Substitutions in an antibody Fv directed at ferrous iron transport protein A

The target was ferrous iron transport protein A from Pasteurellaceae, or possibly one domain of it.

Target sequence: MQPISLLELKKGQSAVINSILHNPEFGSLDSTVTRRLRDLGFCEKTAITVIAHGFLGSPLAVRLANGAQFSLRAQEAAKIQCCRG

Starting Fv, numbered sequentially along each chain: VH: DVQLQESGPSLVKPSQTLSLTCSVTGDSITIDHWSWIRKFPGNRLEYMGFVRDSGGAEYNPSLKSRISITRDTSKNQYYLDLNSVTTEDTATYYCANMRYGYWGQGTLVTVSA VL: DIVLTQSPATLSVTPGNSVSLSCRASQSIRTDLHWYQQKSHESPRLLIKYTSILQSGIPSRFSGSGSGTDFTLSINSVETEDFGMYFCQQSHSSPYTFGGGTKLEIK

Predicted complex (target, then binder):
């Protein structure tokens, strides 16, 4: 099954995190952003649910399997690849 | 796939209310935000407003005194009402989901005596 | 209101060549800038969200860059299907204004 960006999940839809991709928009800070996301619990095989989103998708409010909720900007959410189902 | 379709009158008299319907298929309107945009003669686009997934609405301040955007979740439709129209409201009206870039085909509304 | 100024108004290009379209904002909008294509008798088609996020189904010859006030849509090796109008839109603050457009036409 081909993964999709977290930005493409619909409100109320759940998925499993597949990977966190490099985002050139962060430049040299990209590895720091990836580390911070992993420290917050955005890890492979973790379930994630979209709770809400802004006008064109940013900010994106999500809930992880442990119940923790976060607000992500589009550039952060675009790094998170998910498998539905 | 999500599809949007505008419907309503193509001709409205000045001072009347312009009322349009957007019918949405392929997804529930309760999961996203749904917009109205219009394109004037001369290719100028104007963002009019949207209804949120929760049912509240936000409007372009320039239209706030005349505009209402509402929805009917049982019909999976949302609506534009624009009061007190003038000939300057002549435009092609689009309903749109901005997050995924889904737009209706557009409907031309002419305001003319 | 945030004014988006697109330049040039018209850009003539021979297919196969590359082009860049400019969108300049009257104040910083961070990366909250989106690009649309509109061909005659069609609805706008979303190409890029948030400066650089290419939408599904859009060819990889399209890319976006910029931040703050200066933004660029780039088309690498223009194809005949790319001719039409291009609009930018900001979602930084309401109202979510559009630029005046750039017409891309065959040279």
């Amino acid at each position: 099954m081909q993964p999709i960006s977290l930005l493409e999940l619909k409100k109320g839809q759940s998925a499993v995190i597949n990977s966190i991709l490099h985002n050139p928009e962060f430049g040299s800070l990209d590895s720091t952003v990836t580390r911070r996301l992993r420290d917050l619990g955005f890890c492979e095989k973790t379930a994630i649910t979209v709770i809400a989103h802004g006008f064109l998708g940013s900010p994106l409010a999500v809930r992880l399997a442990n119940g923790a909720q976060f607000s992500l900007r589009a550039q952060e959410a675009a790094k998170i690849q998910c498998c539905r189902g | 796939d999500v599809q949007l379709q505008e419907s309503g009158p193509s001709l409205v008299k000045p001072s009347q209310t312009l009322s349009l319907t957007c019918s949405v298929t392929g997804d529930s309107i309760t999961i996203d935000h749904w917009s109205w945009i219009r394109k004037f003669p001369g290719n100028r686009l104007e963002y009019m407003g949207f209804v949120r997934d929760s049912g509240g609405a936000e409007y372009n301040p320039s239209l706030k005194s005349r505009i209402s955007i509402t929805r009917d979740t049982s019909k999976n439709q949302y609506y534009l009402d624009l009061n007190s129209v003038t000939t300057e409201d002549t435009a092609t009206y689009y309903c749109a989901n901005m997050r995924y870039g889904y737009w209706g085909q557009g409907t031309l509304v002419t305001v003319s005596a | 209101d945030i004014v988006l100024t697109q330049s040039p108004a018209t850009l003539s290009v021979t297919p196969g060549n590359s082009v860049s379209l400019s969108c300049r904002a009257s104040q910083s909008i961070r990366t909250d800038l989106h690009w649309y294509q509109q061909k005659s008798h069609e609805s706008p088609r979303l190409l890029i969200k948030y400066t650089s996020i290419l939408q599904s189904g859009i060819p990889s010859r399209f890319s976006g860059s910029g931040s703050g006030t200066d933004f660029t849509l780039s088309i690498n090796s223009v194809e005949t299907e790319d001719f039409g109008m291009y609009f930018c839109q900001q979602s930084h603050s309401s109202p979510y204004t559009f630029g005046g457009g750039t017409k891309l036409e065959i040279k």

The structures and binding effects described here all came from prediction, not measurement.

The first variant carried heavy-chain M98→D, in CDR-H3. Against the target, it was predicted to perform on par with the starting design. Methionine had packed against target F55 and L56, in the loop running from G54 to S58. Aspartate kept the F55 contact and exchanged the L56 packing for a backbone-to-backbone hydrogen bond. Nearby, light-chain H34 reached F55 while heavy-chain H33 and F50 lost it. Gains and losses apparently balanced, and the starting Fv remained the working design.

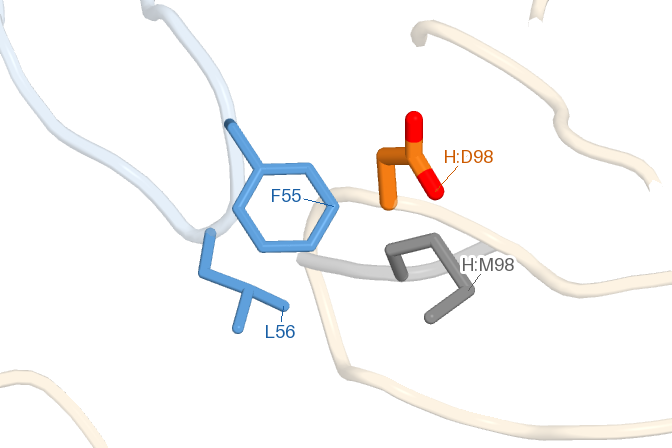
Heavy-chain M98→D beside target F55 and L56, with the old side chain gray, the new one orange and target residues blue. Dashes in these pictures mark polar contacts in a single prediction; the text counts only contacts that most of the models share.

Against the working design, heavy-chain S54→D, in CDR-H2, was predicted to leave binding essentially unchanged. Neither serine nor aspartate made a lasting contact with the target, so the added charge presumably had no partner. Serine was retained.

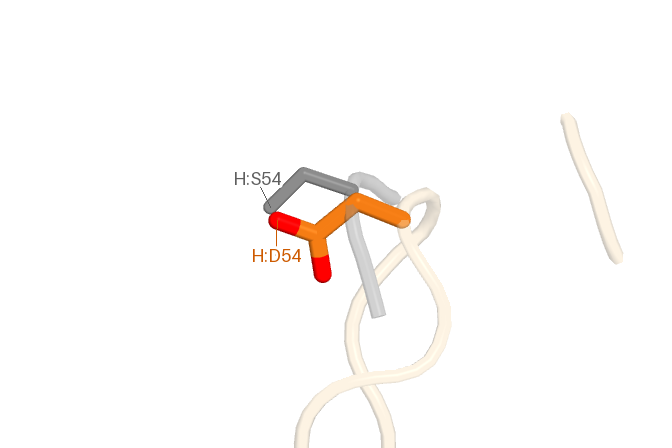
Heavy-chain S54→D, with no target residue near enough to be drawn.

By the model's reckoning, heavy-chain R99→K + light-chain K49→F gave a much weaker binder than the working design. R99, in CDR-H3, had hydrogen-bonded to target H53 and the backbone of L7 and L9, and had packed against H53, L56 and G57. Framework residue K49 had lain against target L56 and bonded to its backbone. Lysine cannot reproduce arginine's broad array of hydrogen-bond donors, and a phenylalanine side chain has none. Either change could have been responsible, and the variant could not be placed reliably on the target. It was discarded.

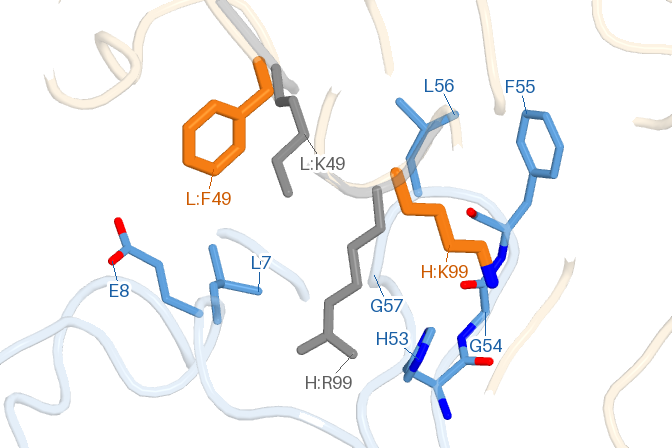
Heavy-chain R99→K + light-chain K49→F, overlaid on the working design's pose near target L7, H53, L56 and G57.

With heavy-chain Y100→F + light-chain T31→D, the Fv was expected to bind the target better. Y100, in CDR-H3, had packed against target E8 and hydrogen-bonded to its backbone. Phenylalanine gave up that bond but packed against both E8 and K10, whose long side chains offer nonpolar stretches to a ring. In CDR-L1, T31 had only grazed target Q75, whereas aspartate formed a salt bridge with R73. Light-chain S52 also gained a hydrogen bond to Q75. The credit could not be divided between the substitutions, and both entered the working design.

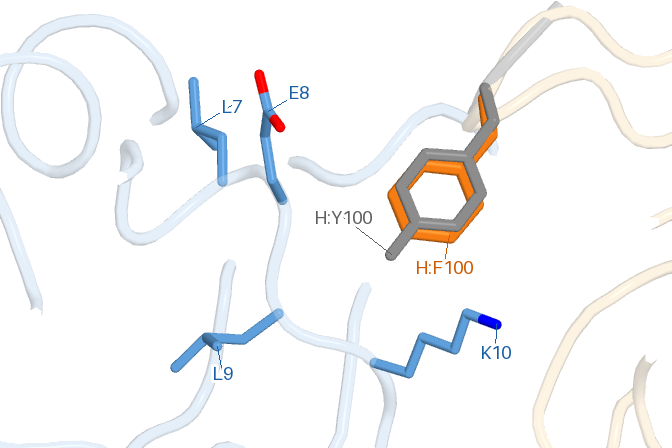
Heavy-chain Y100→F beside target E8 and K10.

The heavy-chain F50→I variant, altered in CDR-H2, was predicted to outperform the working design. Both side chains packed against target F55, so the contacts did not explain the gain. The smaller, branched isoleucine may simply have fitted more comfortably beside the target's ring. It was carried forward.

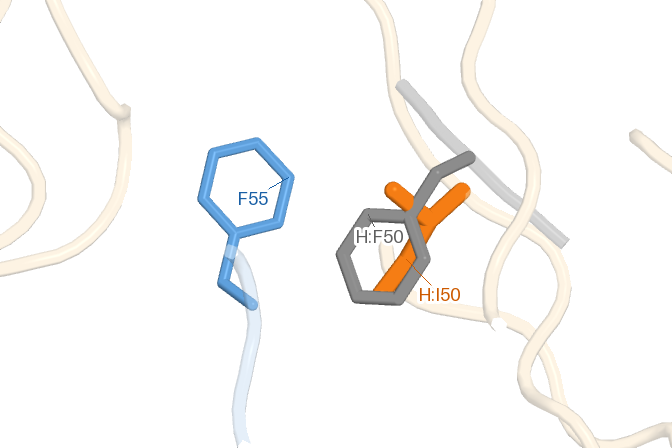
Heavy-chain F50→I beside target F55.

Heavy-chain D32→Y + light-chain I53→V was predicted to leave the Fv a far poorer binder than the working design. D32, in CDR-H1, had hydrogen-bonded to target H53, and I53, in CDR-L2, had packed against target L7, A74 and Q75, all in helices. Tyrosine put a bulky ring in place of a compact acid, while valine shortened a nonpolar contact. The model found no dependable binding arrangement, so neither explanation could be checked. Both substitutions were dropped.

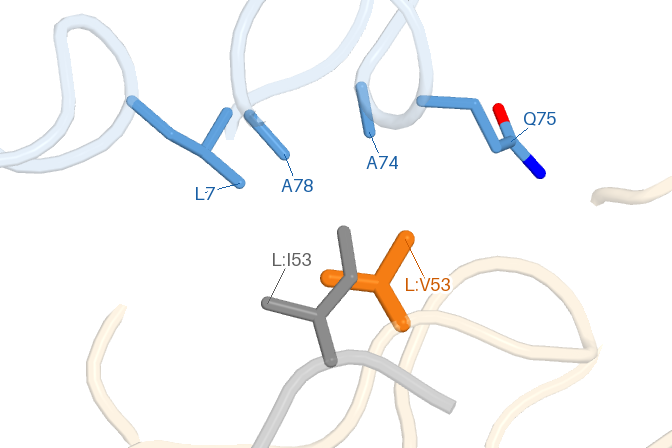
Light-chain I53→V beside target L7, A74, Q75 and A78.

In the model's estimate, heavy-chain I31→S + D53→E bound much more weakly than the working design. I31, in CDR-H1, had packed against target K10. Serine lost that contact and showed a backbone hydrogen bond to target H53 instead. In CDR-H2, glutamate preserved the salt bridge that D53 had made with target K11 and added packing against it. Lost nonpolar contact or the longer acid could each have been costly, and the pair was set aside.

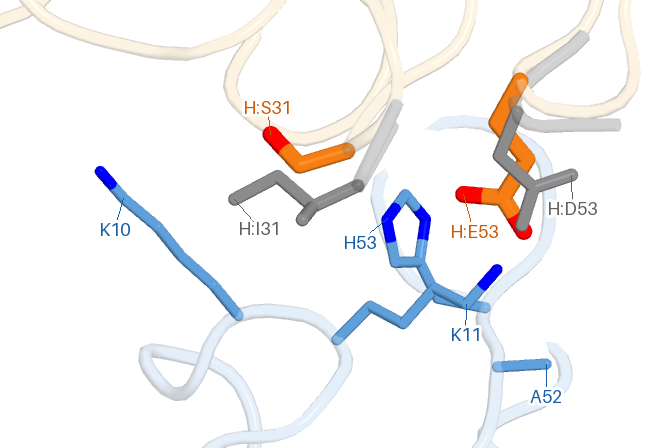
Heavy-chain I31→S + D53→E beside target K10, K11 and H53.

With heavy-chain D32→L alone, the Fv was expected to bind far worse. Aspartate's hydrogen bond to target H53 disappeared, and leucine scarcely reached that residue. Heavy-chain H33 picked up packing on H53, but heavy-chain D27 stopped packing against target K10. Together with the earlier variant containing tyrosine here, this suggested that the position suited a small polar side chain. D32 stayed.

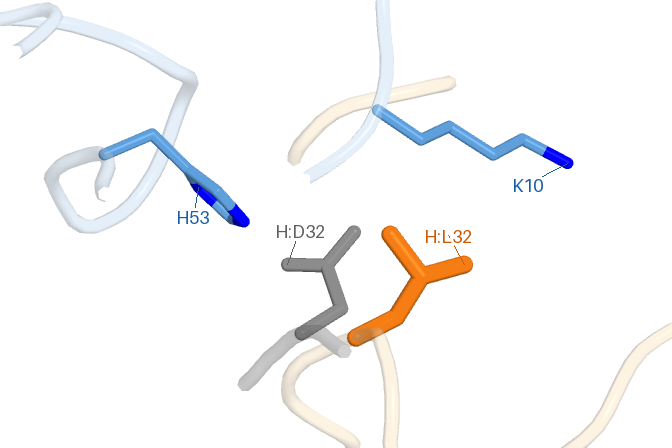
Heavy-chain D32→L beside target K10 and H53.

The heavy-chain S35→F + light-chain Y96→K variant was predicted to perform worse than the working design. S35, in CDR-H1, had only brushed target F55, and phenylalanine packed against it. In CDR-L3, lysine maintained the contact that Y96 had made with F55. Light-chain Q89 and Y50 gained contacts with F55, but heavy-chain Y47 and I50 lost theirs, and heavy-chain M98 lost L56. Added bulk may have rearranged the pocket, or a charge may have been unwelcome beside the ring. Neither substitution was kept.

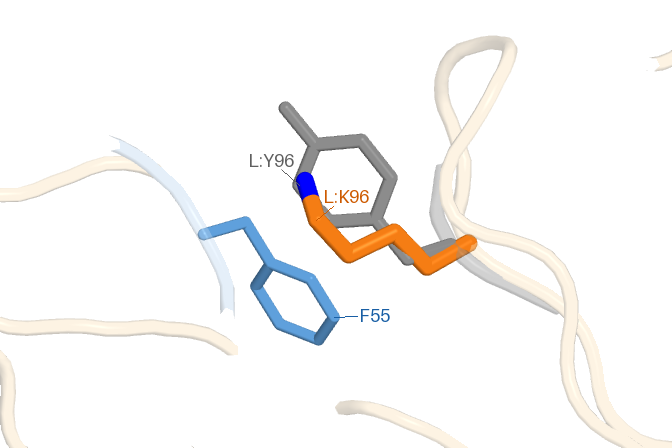
Light-chain Y96→K beside target F55.

Relative to the working design, heavy-chain F100→V + light-chain Y96→W yielded a poorer predicted binder. Valine no longer held the contacts that F100 had made with target E8 and K10. Tryptophan packed against target L56 as well as F55, but the surroundings shifted: heavy-chain H33, R52 and E58 met F55, Y47 and M98 left it, and R99 lost its hydrogen bond to target H53. The missing ring at position 100 was a plausible cause, though the tryptophan could also have contributed. The pair was not adopted.

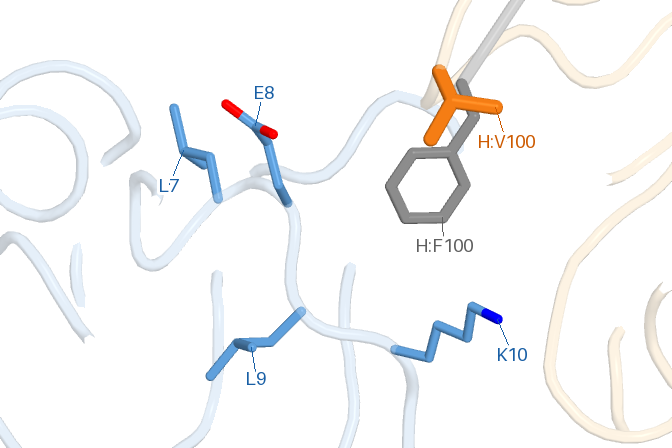
Heavy-chain F100→V beside target E8 and K10.

Heavy-chain M98→D was then made again, and by the model's reckoning the variant was a stronger binder than the working design. As before, aspartate kept the contact with target F55 and replaced packing on L56 with a backbone-to-backbone hydrogen bond. This time it made a further hydrogen bond to the L56 backbone. Light-chain H34 and L46 gained packing on F55 and L56 respectively, and heavy-chain H33 on target H53. Meanwhile heavy-chain I50 lost F55, and R99 lost its H53 hydrogen bond and L56 packing. The three substitutions adopted since the earlier, neutral attempt may have let aspartate engage the loop's backbone more fully. It joined the working design.

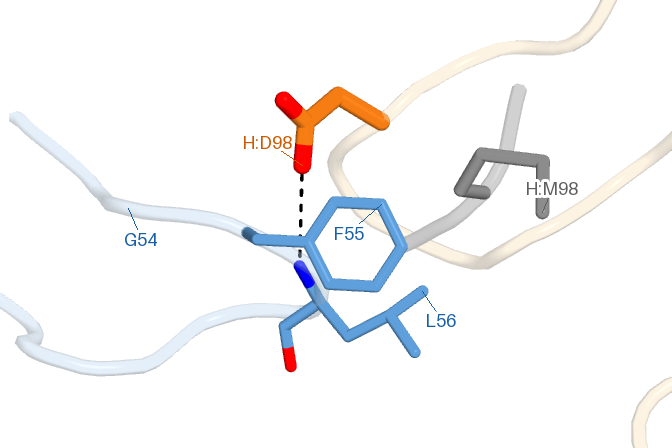
Heavy-chain M98→D beside target G54, F55 and L56.

With heavy-chain R99→A + light-chain S94→L, binding was expected to be far worse. R99 had bridged two parts of the target, bonding to the backbone of L7 and L9 while packing against H53 and G57, a span beyond alanine's reach. S94, in CDR-L3, had made no persistent contact. The model could not settle on a bound position. Loss of arginine seemed the likelier cause, although it was not isolated, and the variant was discarded.

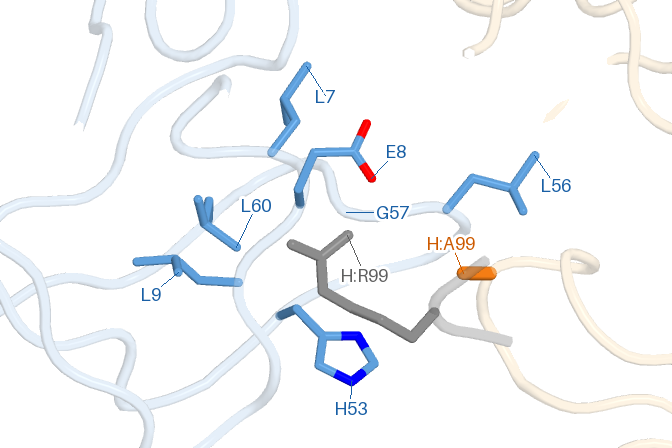
Heavy-chain R99→A, overlaid on the working design's pose near target L7, L9, H53 and G57.

The heavy-chain H33→Q + R99→A variant was predicted to fall far short of the working design. H33, in CDR-H1, had packed against target H53 and hydrogen-bonded to its backbone, and glutamine kept only the bond. Alanine at 99 still touched H53 but lost G57 and the backbone bonds to L7 and L9. Both positions thus held the target less extensively, and neither change was retained.

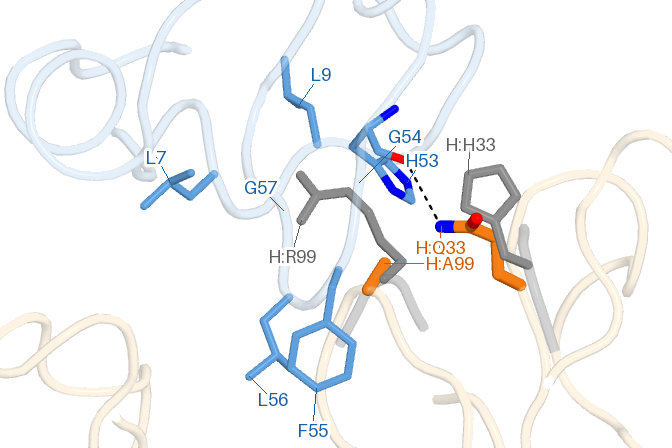
Heavy-chain H33→Q + R99→A beside target L7, L9, H53 and G57.

Against the working design, light-chain R30→E, in CDR-L1, was predicted to leave a much poorer binder. R30 had sat close to target R73, so reversing its charge might have turned repulsion into attraction. Instead, no trustworthy complex emerged. The known contacts did not account for this, though a second acid beside light-chain D31 may have disturbed the loop. R30 stayed.

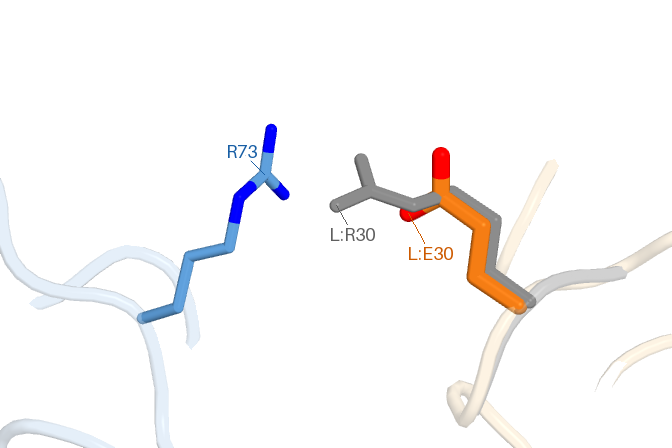
Light-chain R30→E, overlaid on the working design's pose near target R73.

By the model's reckoning, heavy-chain H33→Q alone made a far weaker binder than the working design. Histidine's packing and hydrogen bond at target H53 gave way to glancing contacts with H53, G54 and F55. Both variants with glutamine here had lost the packing, suggesting that the flat ring supplied a fit that a flexible amide could not. H33 was kept.

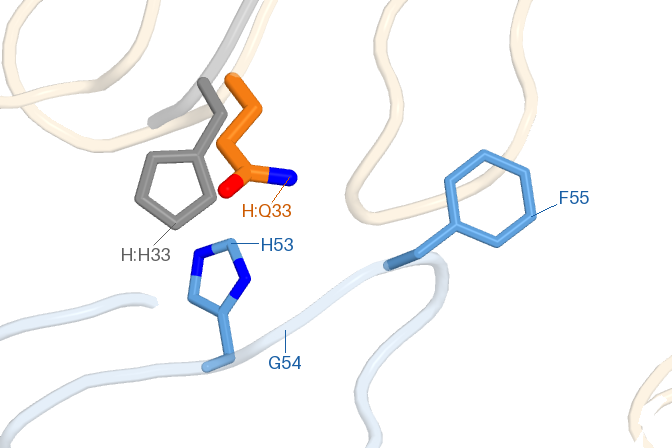
Heavy-chain H33→Q beside target H53, G54 and F55.

With heavy-chain D53→E alone, the Fv was expected to bind the target much worse. The salt bridge with target K11 survived and packing was added, so the contacts offered no explanation. The extra methylene may have strained CDR-H2 or shifted the fit. This substitution could therefore have sufficed for the earlier decline seen alongside heavy-chain I31→S. Aspartate remained.

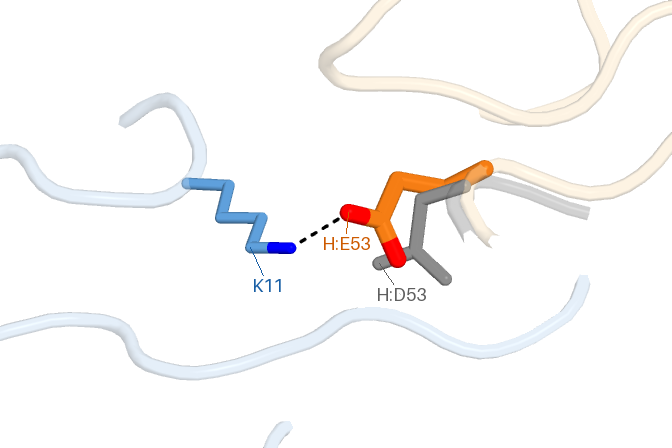
Heavy-chain D53→E beside target K11.

The light-chain S91→D variant, altered in CDR-L3, was predicted to perform far worse than the working design. Serine had packed against target F55, and with aspartate the model could not position the Fv with confidence. Burying a larger, charged group against the ring without a polar partner was probably costly. Serine was retained.

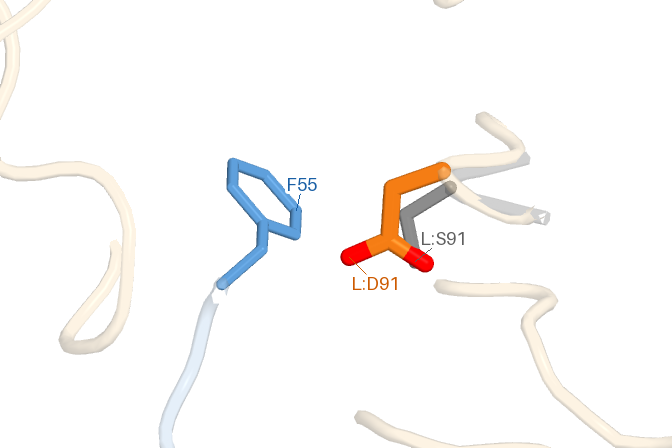
Light-chain S91→D, overlaid on the working design's pose near target F55.

The best design overall combined heavy-chain F50→I + M98→D + Y100→F with light-chain T31→D. It was predicted to bind far better than the starting Fv, with a confidently modelled interface, although light-chain D31 and heavy-chain I50 no longer showed steady target contacts.

Final Fv: VH: DVQLQESGPSLVKPSQTLSLTCSVTGDSITIDHWSWIRKFPGNRLEYMGIVRDSGGAEYNPSLKSRISITRDTSKNQYYLDLNSVTTEDTATYYCANDRFGYWGQGTLVTVSA VL: DIVLTQSPATLSVTPGNSVSLSCRASQSIRDDLHWYQQKSHESPRLLIKYTSILQSGIPSRFSGSGSGTDFTLSINSVETEDFGMYFCQQSHSSPYTFGGGTKLEIK

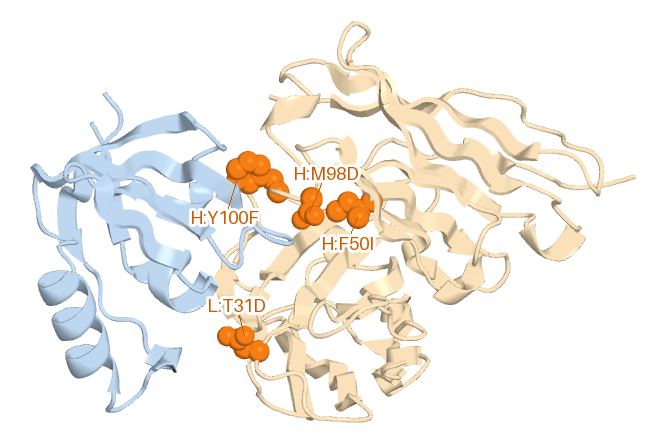
The final complex, with the target pale blue, the Fv pale orange and the side chains that differ from the start as orange spheres.

For this target, the predictions favored enclosing F55 and L56 while hydrogen-bonding to their backbone. Light-chain H34, L46, K49, Y50, Q89, S91 and Y96 lined that site, with a small uncharged residue preferred at 91. Isoleucine was favored over phenylalanine at heavy-chain 50, and aspartate at heavy-chain 98 helped in the later background, where it bonded more fully to the L56 backbone. Around target H53 and L7 to L9, the predictions favored a small acid at heavy-chain 32, histidine at 33 and arginine at 99, though R99 was only ever replaced alongside another residue. Target K10 was met by heavy-chain D27, I31 and a ring at 100, K11 specifically by aspartate at heavy-chain 53, and the A74 and Q75 region by light-chain Y50, S52 and I53. The predictions argued against trimming these contact residues, crowding F55 or placing an unpartnered charge beside it, lengthening the acid at heavy-chain 53, and reversing light-chain R30 merely because it faced a like charge.